User: A site on the bAvd-like domain-containing protein mixes exposed backbone and polar side chains with greasy leucine and methionine. How can a nanobody cover the greasy parts while compensating the polar groups for the water they lose?

The target sequence is: MAAAKHLPVYKVAYDLFGVVTGAVRNMPRDLKQIVGSRLANEAMEIVMLIFRANSAANKVPHLDDLLERLEVINLSLRLAHDMQLIGIKPYAAAIALTDQVGKQVGGWRKHSASSPAAPRSRP

The starting nanobody is: EVQLVESGGGLVQPGGSLTLSCAASGFTFSTYNMAWYRQAPGKKRELVAYITTAGITLYMKSVKGRFTISRDNAKNSVYLQMNSLRAEDTAVYYCAARNSETDESYWGQGTLVTVSS

The two are predicted to dock like this:
């Protein structure tokens, strides 16, 4: 199994998790426990799904789950910004990173969906 | 010099009402989110109500429907209308200001609300 940490999308997802955790730190305490924990957990799950997709023979279910969670992150970030829980700079940085993750995962899903699903050893 | 000065606290019977006020000075009020926090004896300070610069509000579950936060940017003031007061609402209430772009925060000295028969 080639290490997932060398995939370009892994680096982008890792950076997204970093920006999200930084933004959550600055939320009001009571809302951090409710809104911030969900946002941080979804961002971490994105990273885990990249590992799972990299290891799986059939990658499409993991990539679909990833794209759905990415939409949750986008909606959560927009709500947090509209409620002024996070400022414009961390919001813009996080949104740009979600766009990059979405584009790379979309291409990865398209490639994986057009390939045979037969099991094989990871090169 | 930044100041947040709360007023309107006092002793009130259960089911009663109070209006808390907070007068702000020393900063550009219209660019700060405003909040009311409270701290009961022996408990952690907790968020009660929050209002953005655009007037969007959030409330803790136990006060939703009973308390109303509002702001008046022309008077540099934020208010908390408290209705249907209960004994568990007894606490020192603090006005707070936060700018989400700079993370600067300011706090008032607090005003005591006692709900007792």
């Amino acid at each position: 199994m080639a290490a997932a940490k060398h995939l370009p999308v892994y680096k982008v997802a890792y950076d997204l998790f970093g920006v999200v955790t930084g933004a959550v730190r600055n939320m009001p305490r009571d809302l951090k426990q409710i809104v911030g924990s969900r946002l941080a957990n979804e961002a971490m799950e994105i990273v885990m799904l990249i590992f799972r997709a990299n290891s799986a023979a059939n990658k499409v279910p993991h990539l679909d789950d990833l794209l759905e969670r990415l939409e949750v992150i986008n909606l959560s970030l927009r709500l947090a910004h509209d409620m002024q829980l996070i400022g414009i700079k961390p919001y813009a940085a996080a949104i740009a990173l979600t766009d990059q993750v979405g584009k790379q995962v979309g291409g990865w899903r398209k490639h994986s969906a057009s390939s045979p699903a037969a099991p094989r050893s990871r090169p | 010099e930044v100041q947040l000065v709360e007023s309107g606290g006092g002793l009130v019977q259960p089911g009663g009402s109070l209006t808390l006020s907070c007068a702000a000075s020393g900063f550009t009020f219209s660019t700060y989110n405003m909040a009311w926090y409270r701290q009961a004896p022996g408990k952690k300070r907790e968020l009660v109500a929050y209002i953005t610069t655009a007037g969007i509000t959030l409330y803790m579950k136990s006060v939703k429907g009973r308390f109303t936060i509002s702001r008046d940017n022309a008077k540099n003031s934020v208010y908390l209308q408290m209705n249907s007061l209960r004994a568990e609402d007894t606490a020192v209430y603090y006005c707070a200001a936060r700018n989400s772009e700079t993370d600067e925060s300011y706090w008032g000295q607090g005003t005591l609300v006692t709900v007792s028969s």

Reply: Substitutions let us examine that trade one position at a time. All structures and binding effects here come from computation rather than measurement. Each variant is compared with the parent sequence, meaning the best design so far. Numbering is sequential along each chain and follows no antibody scheme.

User: Consider p.Ser100Ala in the binder's CDR3, where serine rests against target Gln84. Does it raise, lower, or preserve binding?

Reply: It lowers predicted binding sharply, and no reliable pose emerges. The starting interface may depend on the hydroxyl, though the contacts do not show how.

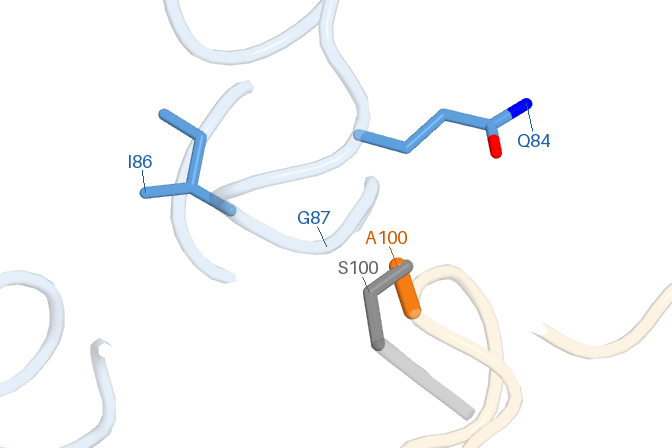
The p.Ser100Ala site, with the old side chain gray, the new one orange, and target Gln84, Ile86 and Gly87 blue. Each close-up shows one of several predicted models, with close polar atoms joined by dashes; the text goes by what most predictions agree on, which may be fewer bonds.

User: Binder Asp103, in CDR3, touches and hydrogen-bonds to target Asn26. Sort p.Asp103Gly into one of three bins: stronger binder, weaker binder, or no change.

Reply: A much weaker binder is predicted, with no dependable placement. Glycine removes the side chain and adds flexibility, either of which could unsettle the loop.

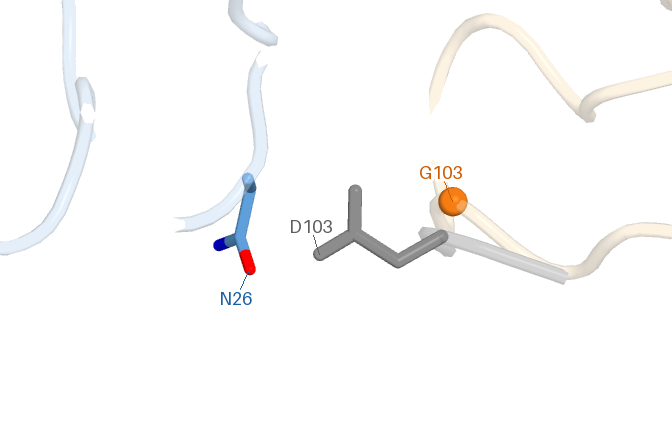
The p.Asp103Gly variant laid onto the parent's pose, beside target Asn26.

User: Binder Glu101, also in CDR3, lies against target Gly87 and Ile88 and hydrogen-bonds to the latter's backbone. How does p.Glu101Asp fare against the parent sequence?

Reply: It is predicted to fare far worse, and its pose is uncertain. Aspartate keeps the charge but is a carbon shorter, so reach probably matters.

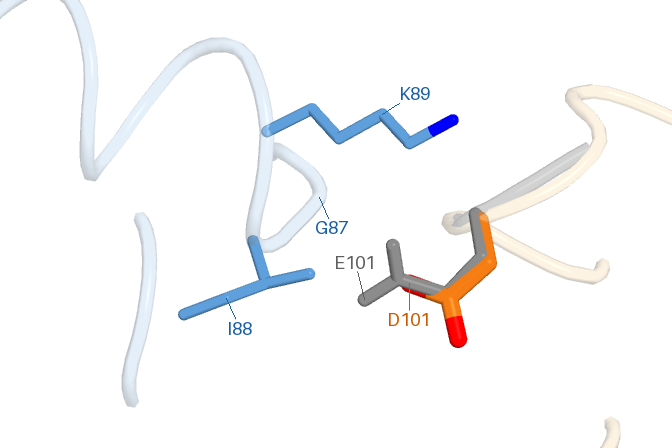
The p.Glu101Asp variant laid onto the parent's pose, near target Gly87, Ile88 and Lys89.

User: In the binder's CDR2, Thr53 touches target Gln84 and hydrogen-bonds to it through both backbone and side chain. Does p.Thr53Gly raise, lower, or preserve binding?

Reply: It greatly lowers predicted binding, leaving no trustworthy pose. This parent may need threonine's hold on the glutamine.

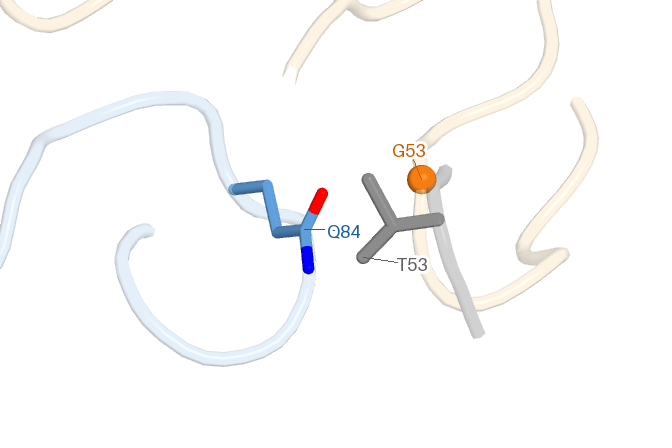
The p.Thr53Gly site with target Gln84.

User: Back at binder Asp103, the hydrogen-bond partner of target Asn26, which bin takes p.Asp103Leu: stronger, weaker, or unchanged?

Reply: Much weaker in the prediction, with the complex unresolved. Leucine supplies bulk but cannot make that hydrogen bond, which the starting interface seems to need.

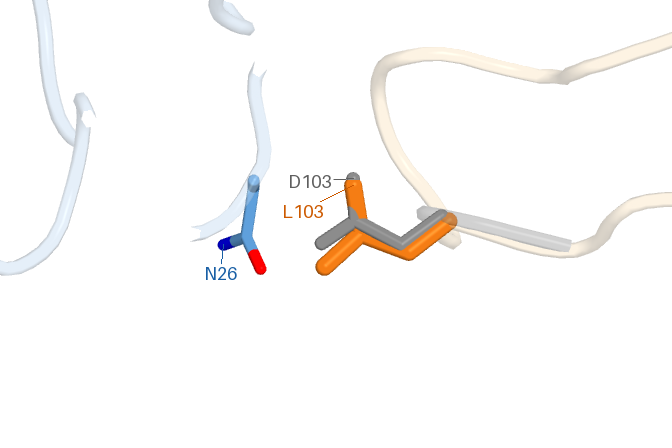
The p.Asp103Leu variant superimposed on the parent's pose, beside target Asn26.

User: Binder Thr52, in CDR2, sits against target Met83 and Gln84. How does p.Thr52Gln fare?

Reply: Far worse, as modelled, and it finds no convincing placement. The longer glutamine may not fit where compact threonine does.

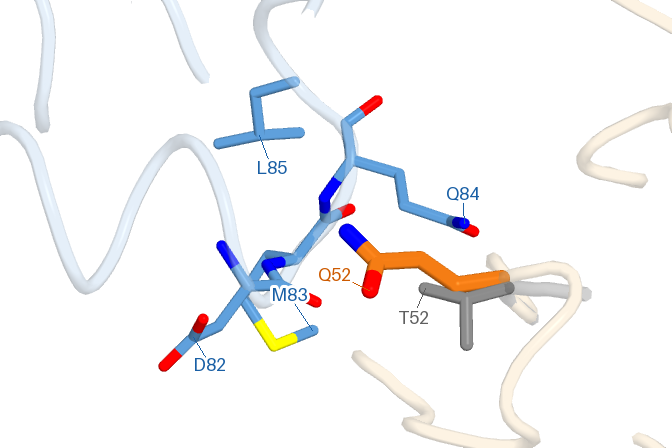
The p.Thr52Gln variant laid onto the parent's pose, near target Asp82, Met83, Gln84 and Leu85.

User: Consider p.Leu58Ile in CDR2, where the binder's leucine meets target Leu31. Does binding rise, fall, or hold?

Reply: Predicted binding falls, and the pose is unreliable. Both side chains are hydrophobic, so branching closer to the backbone may be the difficulty. The starting design is still the parent sequence.

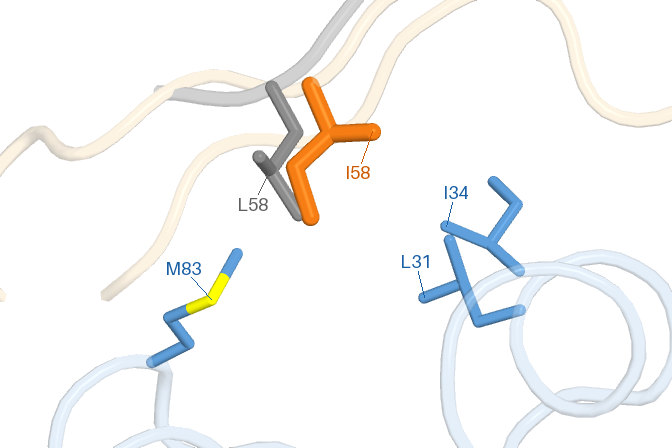
The p.Leu58Ile site with target Leu31, Ile34 and Met83.

User: Binder Asn33, in CDR1, contacts target Gln84 and hydrogen-bonds to its backbone. Sort p.Asn33Ala: stronger, weaker, or no change?

Reply: A much stronger binder is predicted, and it becomes the parent sequence. Alanine only grazes target Gln84, whose backbone now bonds to binder Arg98. Asparagine may have crowded this spot, or cost more to strip of water than its hydrogen bond repaid.

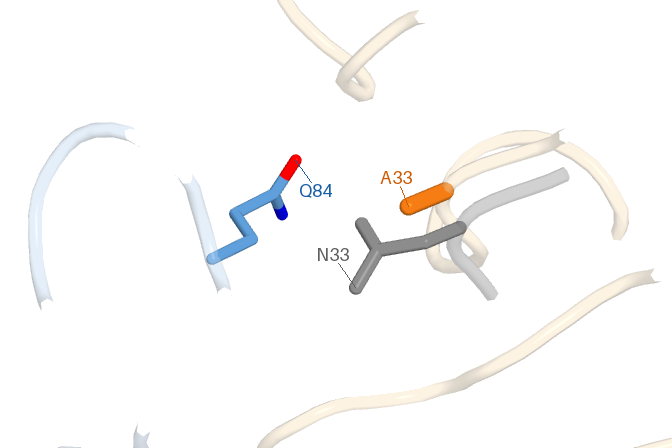
The p.Asn33Ala site with target Gln84.

User: Binder Ile56, in CDR2, leans on target Met83. How does p.Ile56Leu compare with the new parent sequence?

Reply: It fares about equally in the prediction. Leucine meets the same methionine, suggesting that either hydrophobic shape serves. Isoleucine stays.

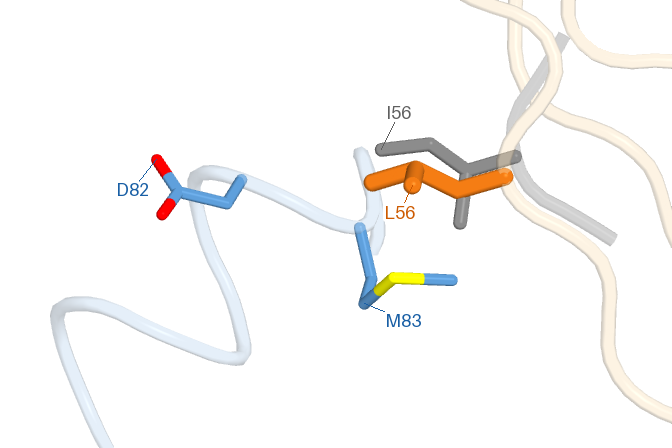
The p.Ile56Leu site with target Asp82 and Met83.

User: Binder Tyr50, in CDR2, nestles among target Leu31, Met83 and Leu85 and hydrogen-bonds to the backbone of Met83 and Gln84. Does p.Tyr50Phe raise, lower, or preserve binding?

Reply: It lowers computed binding greatly. Phenylalanine loses the hydrogen bonds and only skims those hydrophobic neighbors. The hydroxyl probably both satisfies the target's backbone and holds the ring where it can pack.

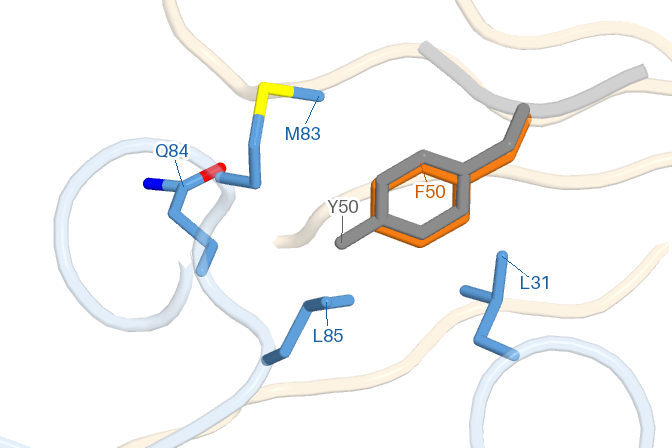
The p.Tyr50Phe site with target Leu31, Met83, Gln84 and Leu85.

User: Binder Thr53 still touches and hydrogen-bonds to target Gln84. Is p.Thr53Ser stronger, weaker, or unchanged?

Reply: Essentially no change is predicted, so it is not carried forward. Serine keeps the hydrogen bonds but not the packing. Target Gln84 gains a bond from the binder's Thr31 backbone and closer contact with Ala33, while losing contact with binder Thr52. These shifts may cancel.

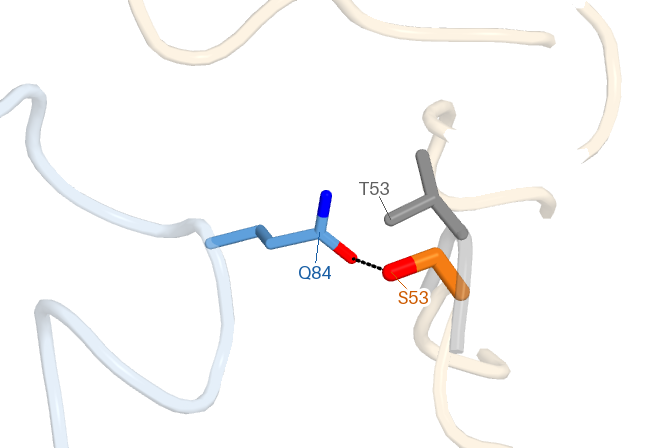
The p.Thr53Ser site with target Gln84.

User: Binder Arg98, in CDR3, lies against target Pro28 and hydrogen-bonds to the backbone of target Asn26, Gln84 and Leu85. How does p.Arg98Ile fare?

Reply: Far worse by prediction, without a credible pose. Isoleucine has neither arginine's reach nor its hydrogen-bond donors, so it likely cannot bridge these two stretches of the target.

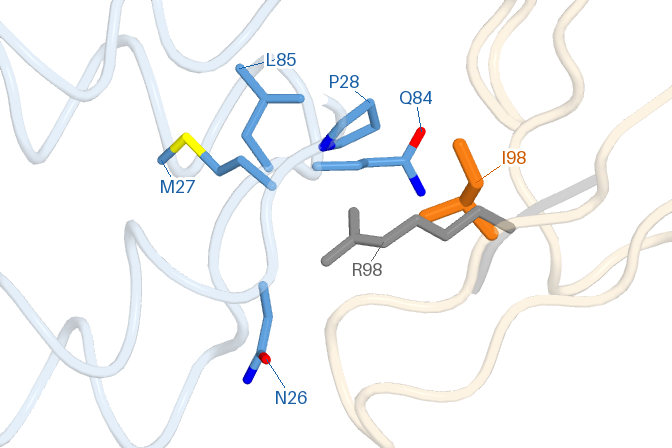
The p.Arg98Ile site with target Asn26, Met27, Pro28, Gln84 and Leu85.

User: Consider p.Thr53Gly again, now removing threonine's side-chain contacts with target Gln84 from a binder carrying Ala33. Does it raise, lower, or preserve binding?

Reply: It raises predicted binding and joins the parent sequence. Glycine keeps the backbone bond to target Gln84, which also gains a bond from the binder's Thr31 backbone and packing from Ala33. Binder Leu58 meets target Leu31 as well. Serine produces some of the same gains without benefit, so they are not a full explanation. Perhaps Ala33 lets a smaller, more flexible residue settle in a way that Asn33 does not.

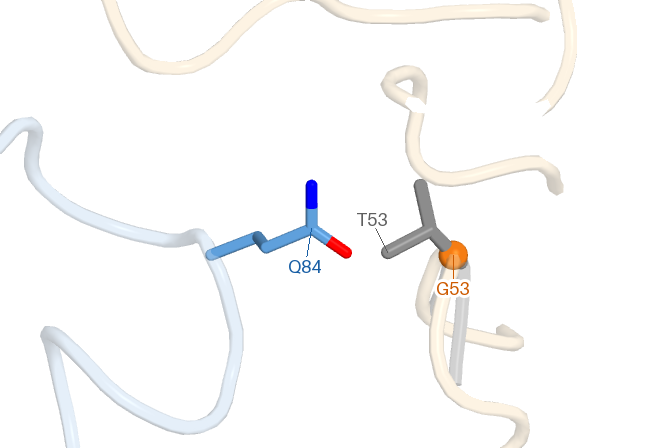
The p.Thr53Gly substitution beside target Gln84.

User: Binder Asp103 still touches and hydrogen-bonds to target Asn26. On this parent, is p.Asp103Leu stronger, weaker, or unchanged?

Reply: Stronger, the prediction says, and it is carried forward. Leucine rests against target Asn26 without the hydrogen bond. With binder Ala33 and Gly53 in place, that bond may be dispensable, and leucine avoids the cost of partly burying a charge.

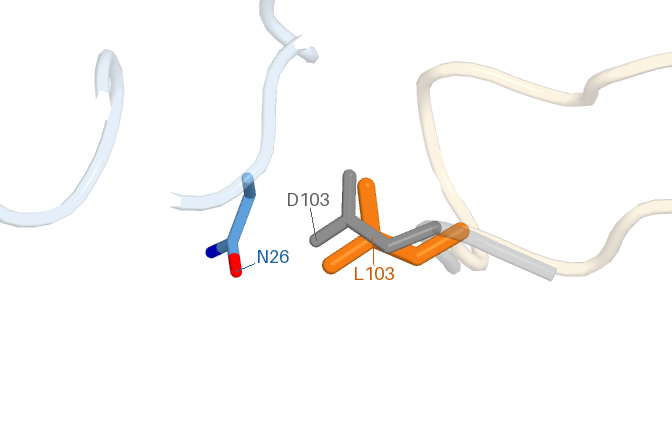
The p.Asp103Leu site with target Asn26.

User: Binder Ala33 now sits against target Gln84. How does p.Ala33Thr fare?

Reply: It is predicted to fare far worse. Threonine hydrogen-bonds to target Gln84, and binder Ser100 reaches target Ile86. However, binder Tyr50 and Ile56 lose their packing against target Met83, and binder Arg98 loses its bond to target Leu85. The larger, branched residue seems to displace more valuable contacts.

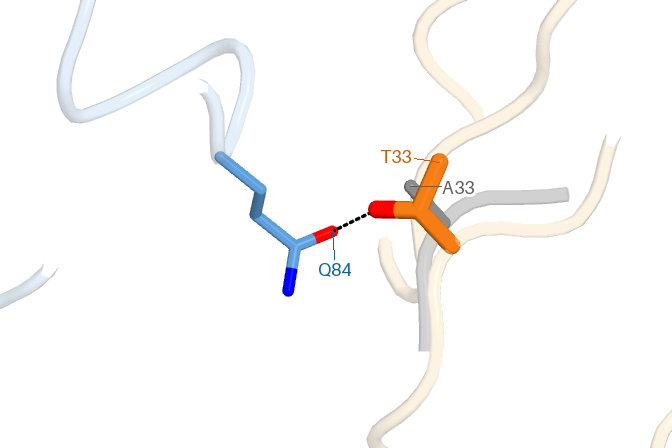
The p.Ala33Thr site with target Gln84.

User: Binder Ser100 touches target Gln84 and now shares a backbone-to-backbone hydrogen bond with target Gly87. Does p.Ser100Ala raise, lower, or preserve binding here?

Reply: It roughly preserves predicted binding, and serine stays. Alanine keeps the glutamine contact, though the backbone bond is lost. The improved interface can apparently absorb a change that the starting one cannot.

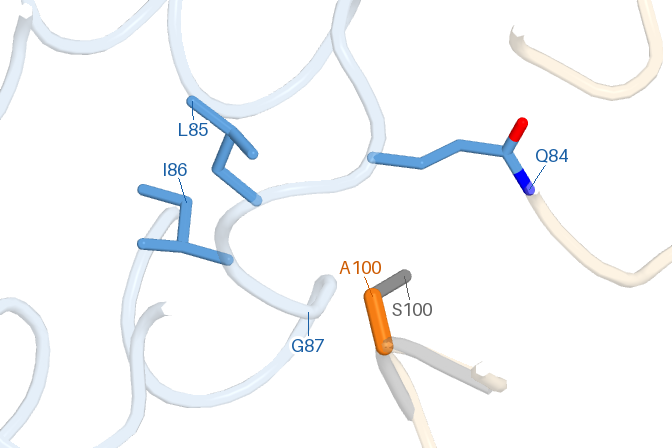
The p.Ser100Ala site with target Gln84, Leu85, Ile86 and Gly87.

User: That same serine, in contact with target Gln84 and Gly87, is replaced in p.Ser100Tyr. Stronger, weaker, or no change?

Reply: Much weaker, as computed. Tyrosine contacts target Pro28, Gln84, Leu85 and Ile86, but binder Arg98 loses its packing against that proline and its bonds to the backbone of target Gln84 and Leu85. The ring probably intrudes on the arginine's space.

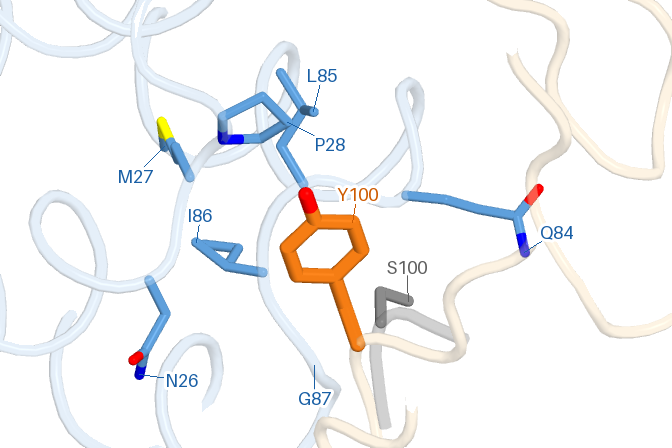
The p.Ser100Tyr site with target residues including Pro28, Gln84, Leu85 and Ile86.

User: Binder Thr31, in CDR1, hydrogen-bonds through its backbone to target Gln84. How does p.Thr31Met fare?

Reply: About equally in the prediction, so threonine remains. Methionine makes the same backbone bond, which presumably depends little on the side chain.

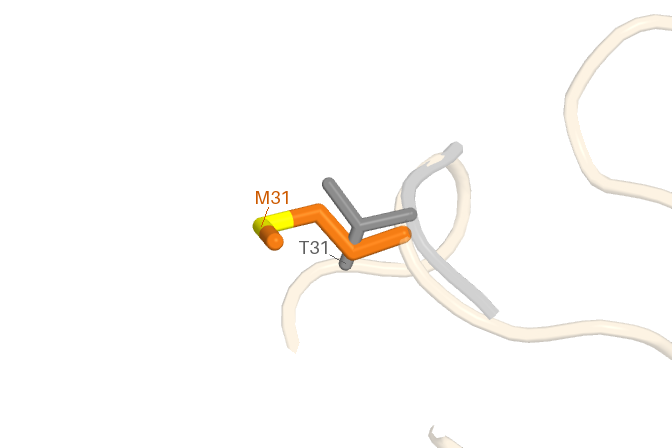
The p.Thr31Met site, with no target residue close enough to be drawn.

User: Consider p.Ser100Leu, replacing the binder serine that meets target Gln84 and Gly87. Does it raise, lower, or preserve binding?

Reply: It lowers predicted binding. Leucine touches both residues but lacks the backbone bond. Binder Thr52 loses contact with target Gln84, while binder Arg98 loses target Pro28 and its bond to the Gln84 backbone. As with tyrosine, bulk here appears to disturb the arginine.

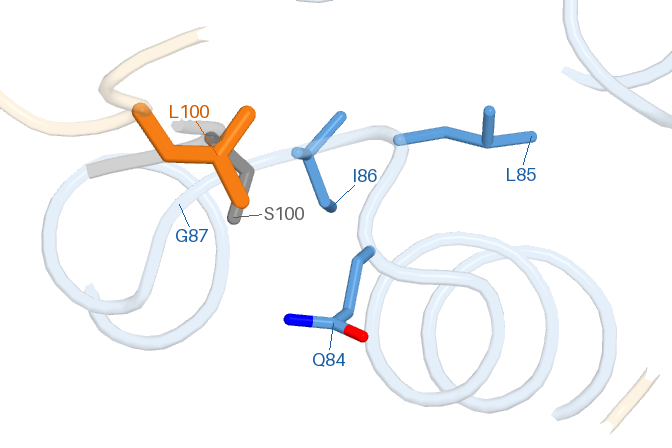
The p.Ser100Leu site with target Gln84, Leu85, Ile86 and Gly87.

User: Which design comes out best overall?

Reply: The one carrying p.Asn33Ala + p.Thr53Gly + p.Asp103Leu. It is predicted to bind far better than the start, with a confidently modelled interface.

Its sequence is: EVQLVESGGGLVQPGGSLTLSCAASGFTFSTYAMAWYRQAPGKKRELVAYITGAGITLYMKSVKGRFTISRDNAKNSVYLQMNSLRAEDTAVYYCAARNSETLESYWGQGTLVTVSS

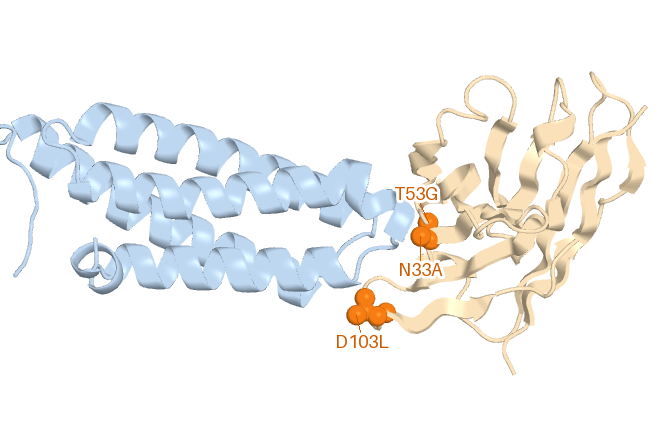
The whole final complex, with the target pale blue, the binder pale orange, and side chains that differ from the start as orange spheres.

User: What does this target want from a binder?

Reply: The predictions favor side chains that reach its exposed backbone. Binder Tyr50 bonds to target Met83 and Gln84, binder Arg98 links target Asn26 with Gln84 and Leu85, and binder Glu101 reaches target Ile88. Removing the hydroxyl, replacing the arginine or shortening the glutamate each carries a large predicted cost.

Around target Gln84, they favor small binder residues: alanine at 33, glycine at 53, threonine over glutamine at 52, and serine at 100, where the final design also tolerates alanine. Near target Met83 and Leu31, they favor hydrophobic cover, with isoleucine or leucine at binder position 56 and leucine at 58. Leucine at binder position 103 suits target Asn26. Framework residues Arg45, Leu47 and Met60 also contact the target, but no variant tests them.

The predictions disfavor bulk at binder positions 33 and 100, even when it adds contacts of its own. They also depend on context: binder Gly53 and Leu103 each harm the starting design, yet Gly53 is favored once Ala33 is present, and Leu103 once both are.